An arginine projects from a helix of the target, the NifU N-terminal domain-containing protein of Thermodesulfobacteriota, placing a positive charge beside a largely hydrophobic surface of helices and loops. The binder is a 66-residue minibinder. All structures and binding effects described here are computed, not measured.

Target sequence: MRRRGSADGSVLTVGRRKKVSVNARPSPGQVGERFLWLARHPQNVGSLDNPSAKGVAVGQCGDSIEVSLQVDSGTIADIKVLPRGCVYTLVCASAMSQLVAGQGLDQALELDPQDVVTALGGLPEDHLHCARLAVNTLGEAIADYYRRVSHRGLVDPD

Starting binder: SIKEYFKELYEKYPDFFKELAESPEGIGVYNLMQFFLELPPEAFEEDMKELAKDIEEKLKEWLKRQ

Initially, binder E50 and D54, on helix 4, form salt bridges with this arginine, R40. Binder helix 3 sets N31, L32, F35 and F36 against the target, and the following loop adds L39 and F44. Each design is compared with the parent, the best design up to that point.

## Design 1: D54Y

The D54Y variant shows far poorer predicted binding. A neutral, bulky ring replaces the aspartate that pairs with target R40, and no reliable pose emerges. Losing that salt bridge is the likely cause.

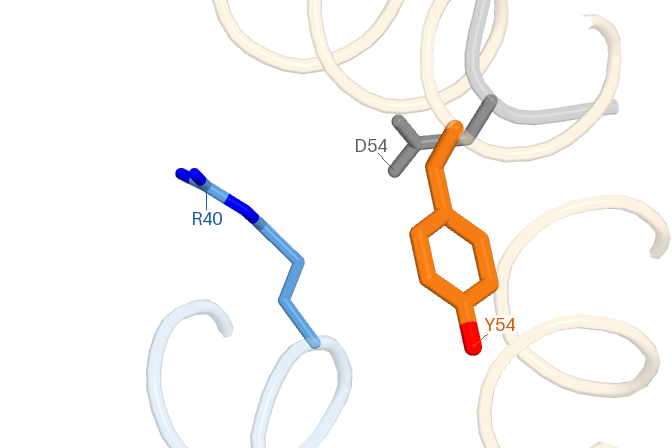
D54Y beside target R40, with the old side chain gray, the new one orange and target residues blue. Each close-up shows one of several predicted models, with close polar atoms joined by dashes; only those that persist from model to model count as bonds in the text.

## Design 2: I27Y

The modelled complex with I27Y is less tight than the parent's. Binder I27, on helix 3, only grazes target L90, and with tyrosine the binder cannot be placed with confidence. A rigid ring may fit poorly here.

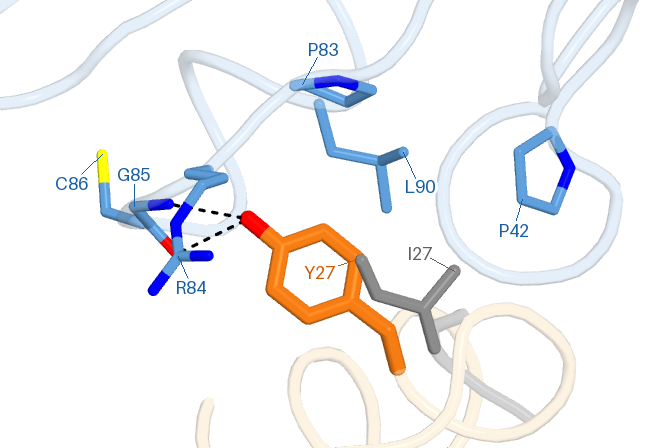
I27Y among target P42, P83, C86 and L90.

## Design 3: E38D/L51I

In the E38D/L51I variant, predicted recognition of the target is poorer. Binder E38 (helix 3) brushes target P26, and L51 (helix 4) brushes R40. These marginal contacts do not explain the uncertain pose that results, and neither swap can be blamed alone.

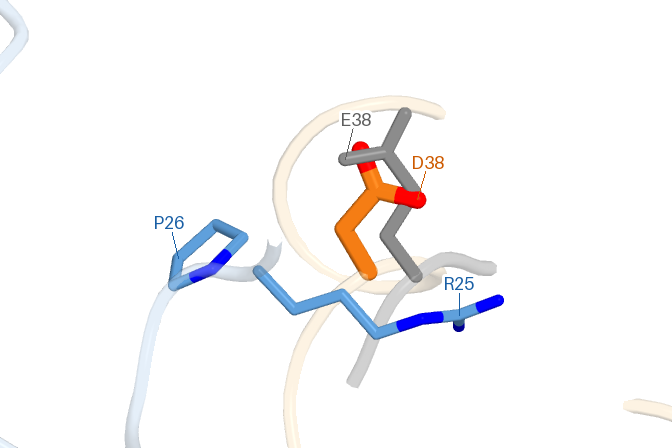
E38D near target R25 and P26, with the variant laid onto the parent's pose.

## Design 4: V29M

Versus the parent, V29M is predicted to bind worse. Binder V29, on helix 3, makes only glancing contact with target A39 and R40. The longer methionine yields no dependable pose, for reasons the contacts leave unclear.

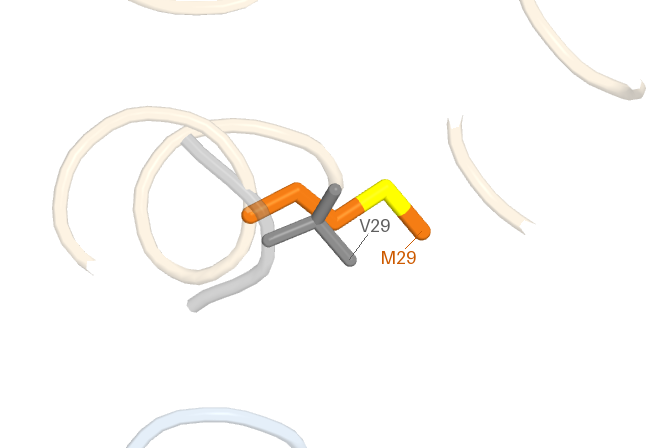
V29M, with no target residue close enough to be drawn.

## Design 5: L32D

If L32D is made, the binder is expected to bind far worse. The leucine rests against target A39 and R40, whereas the aspartate variant has no settled pose. Despite the nearby arginine, the position probably needs nonpolar bulk, since burying a carboxylate means stripping away its water.

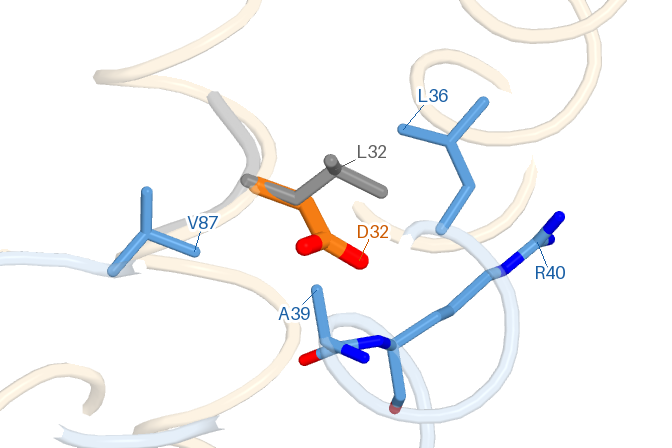
L32D, laid onto the parent's pose, among target L36, A39, R40 and V87.

## Design 6: I27M/F44Y

The I27M/F44Y variant shows better predicted binding. Where isoleucine only skimmed target L90, the flexible methionine nestles against V45, P83 and L90. In the binder's loop, Y44 gives up phenylalanine's contact with target P28, keeps V31 and L36, and hydrogen-bonds to the backbone of G29 and V31, which its added hydroxyl makes possible.

Either swap or both may account for the gain, and both pass into the new parent.

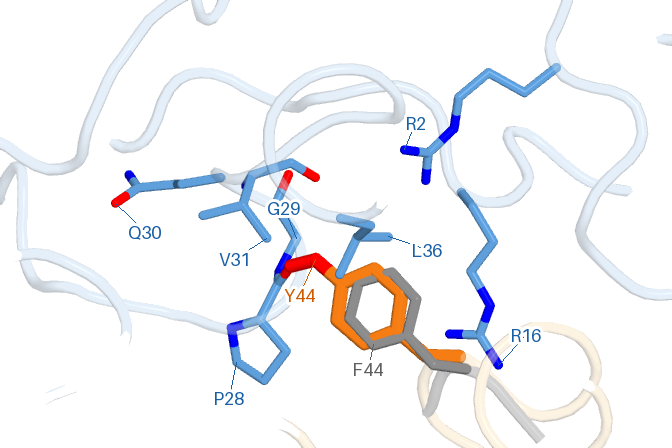
F44Y beside target P28, G29, Q30, V31 and L36.

## Design 7: F35I

The complex with F35I is predicted to be less tight than the parent's. The binder's phenylalanine lies against target V31, V87 and Y88; isoleucine keeps the latter two but trades V31 for the target's own F35. The pose shifts, separating binder P24 from target V45, and M27 from V45 and P83. These distant losses may explain the decline.

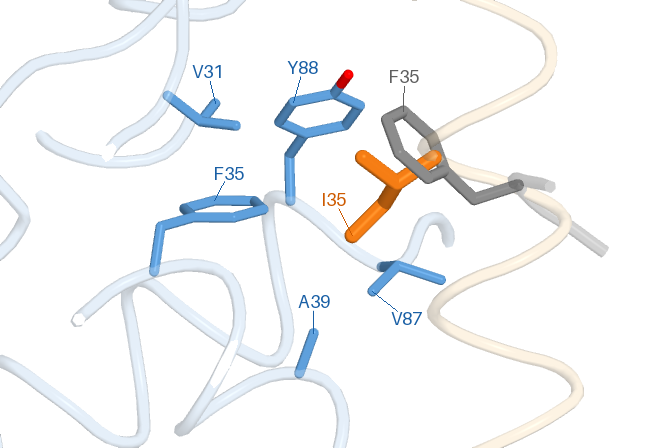
F35I among target V31, F35, V87 and Y88.

## Design 8: F36L

With F36L, computed recognition of the target is far poorer. Binder F36 packs against target L36, which the smaller leucine scarcely reaches, and binder Y44 loses its packing on target V31. The ring may therefore both cover L36 and support the neighbouring loop.

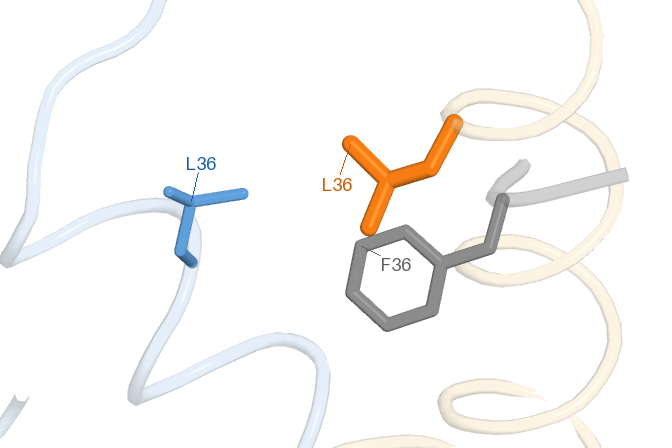
Binder F36L opposite target L36.

## Design 9: M27Y

Relative to the parent, M27Y binds worse in the prediction. Tyrosine retains target L90 but loses V45 and P83, and binder P24 also parts from V45. As design 2 hinted, this patch seems to suit a pliable aliphatic chain better than a flat ring.

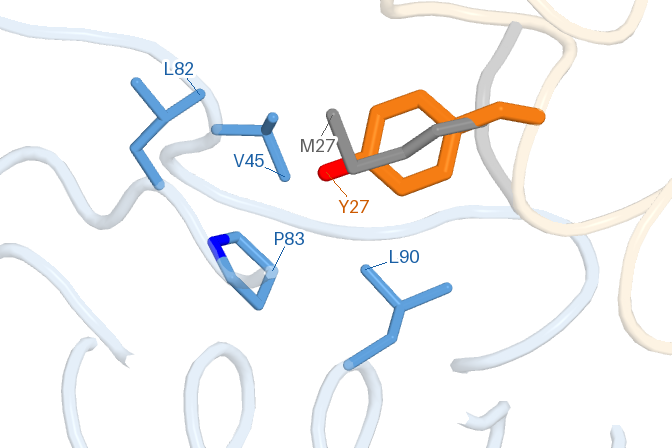
M27Y near target V45, L82, P83 and L90.

## Design 10: D54E

With D54E in place, the binder is expected to bind far worse. The charge is preserved, yet the parent's salt bridge to target R40 gives way to an uncertain pose. Together with D54Y, this suggests that the pairing needs aspartate's short reach as well as its charge.

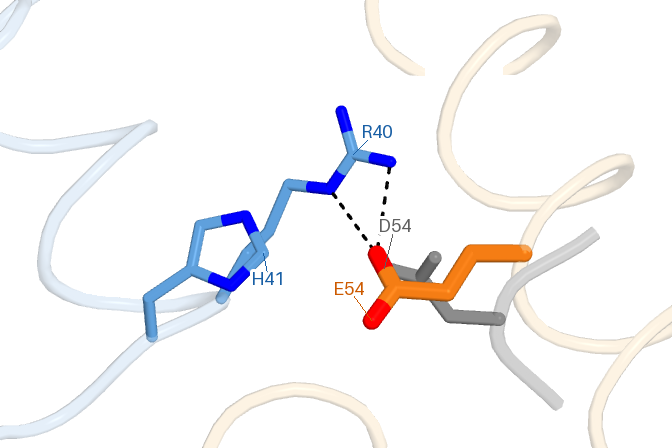
D54E beside target R40 and H41.

## Design 11: Y44I

The Y44I variant shows much poorer predicted binding and no trustworthy pose. Isoleucine has no hydroxyl to offer the backbone of target G29 and V31, and no ring to lay against V31 and L36. Both losses plausibly contribute.

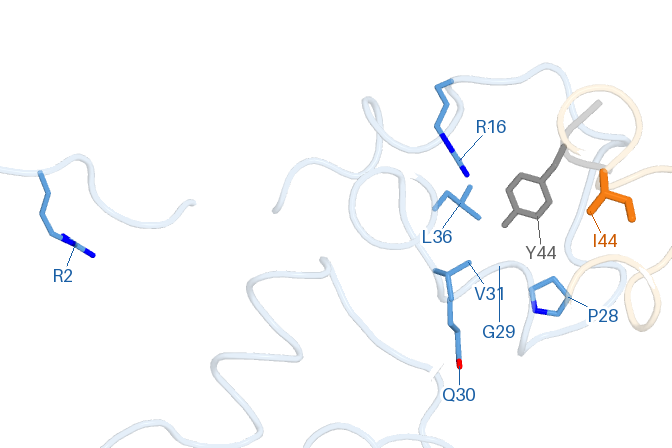
Y44I near target G29, Q30, V31 and L36.

## Design 12: A43I/D47M

The modelled complex with A43I/D47M is far less tight than the parent's. Binder A43, in the loop, has no consistent target contact, while D47, on helix 4, leans on target L36. The variant cannot be reliably positioned, so added hydrophobic bulk seems not to help, though the two effects cannot be separated.

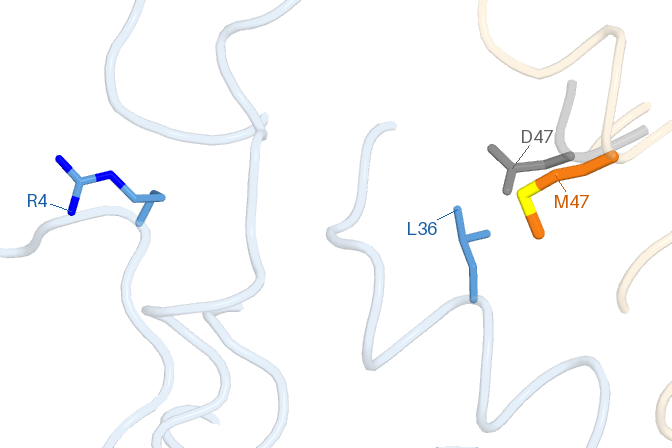
D47M near target R4 and L36.

## Design 13: Y44W/D54E

In Y44W/D54E, predicted recognition is far poorer, with no convincing pose. The swaps alter both the tyrosine that bonds to the backbone of target G29 and V31 and the aspartate paired with R40. Because D54E alone is already highly damaging, the design says little about tryptophan.

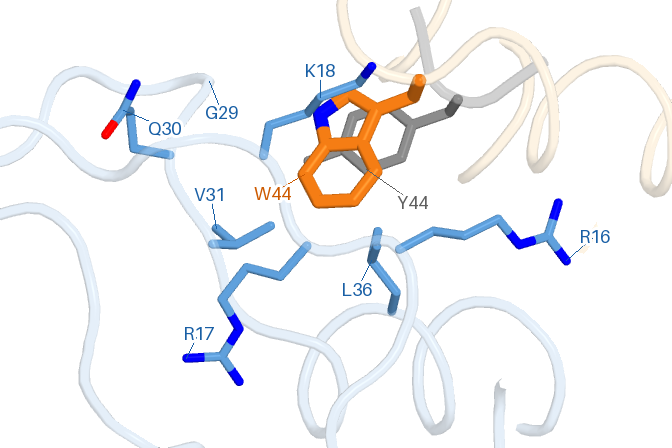
Y44W near target G29, Q30, V31 and L36.

## Design 14: F35E

Versus the parent, F35E is predicted to bind better. Glutamate gives up target V31 but still packs on V87 and Y88, and adds a hydrogen bond to Y88. Binder L32 also gains contact with V87.

Glutamate's methylenes can cover nonpolar surface while its carboxylate accepts a hydrogen bond, a combination that phenylalanine and isoleucine lack and that may explain the gain. This design becomes the parent.

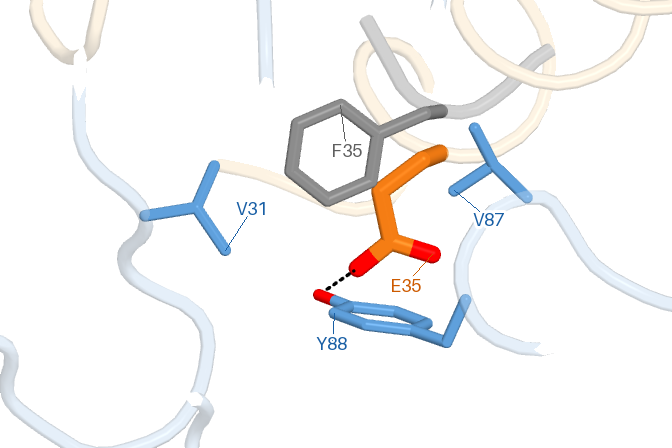
F35E among target V31, V87 and Y88.

## Design 15: N31L

If N31L is made, the binder is expected to bind better. Asparagine, on helix 3, contacts only target V87, whereas leucine spans V87 and L90. A hydrocarbon side chain probably matches these two aliphatic residues better than an amide does. The swap is carried forward.

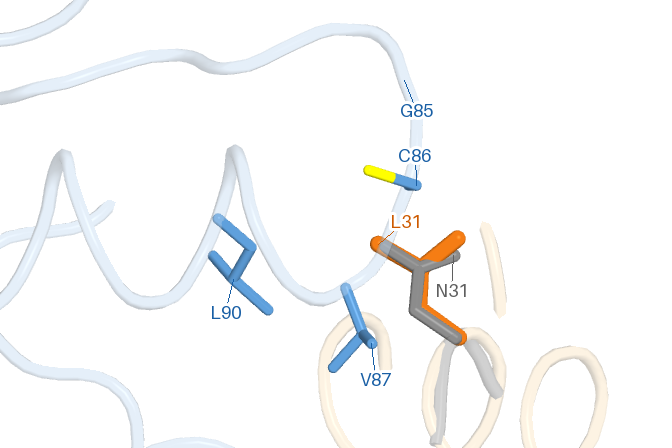
N31L beside target G85, C86, V87 and L90.

## Design 16: V29A

The V29A variant shows essentially unchanged predicted binding. Alanine still grazes target A39 and loses only a faint contact with R40, so valine's extra bulk apparently contributes little. The parent keeps V29.

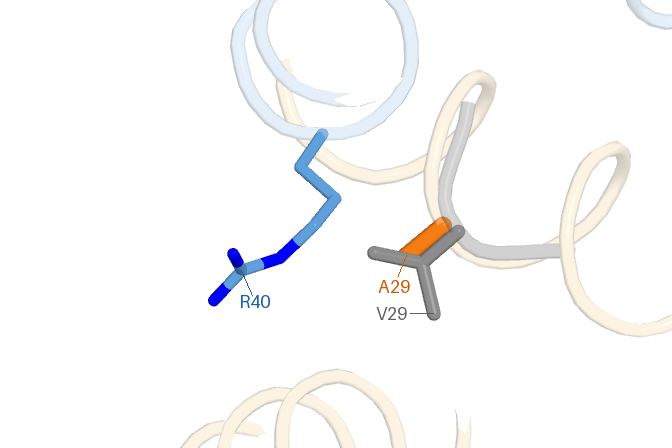
V29A near target R40.

## What the target favors

The best design is design 15, which carries I27M/N31L/F35E/F44Y. It has a confidently modelled interface and is predicted to bind far better than the starting binder.

Final binder: SIKEYFKELYEKYPDFFKELAESPEGMGVYLLMQEFLELPPEAYEEDMKELAKDIEEKLKEWLKRQ

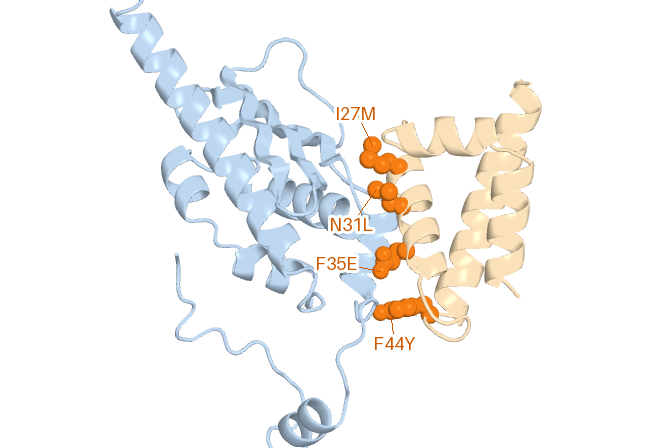
The whole final complex, with the target pale blue, the binder pale orange and side chains that differ from the start as orange spheres.

The predictions favor aliphatic side chains along binder helix 3: methionine at 27 for target V45, P83 and L90, leucine at 31 for V87 and L90, and leucine at 32 for L36, A39, R40 and V87. Binder P24 and D47 add packing on target V45 and L36, respectively. Binder position 36 prefers phenylalanine to leucine, although it is not among the final design's main contacts.

Polar groups are favored where they meet a specific partner. Binder E35 hydrogen-bonds to target Y88, and Y44 bonds to the backbone of G29, Q30 and V31 while covering V31 and L36. Target R40 is held by D54 and by E50, which was never varied.

The predictions argue against tyrosine at binder position 27, methionine at 29, aspartate at 32, and isoleucine at 35 or 44. They also favor leaving D54 as it is, since even glutamate is a poor substitute.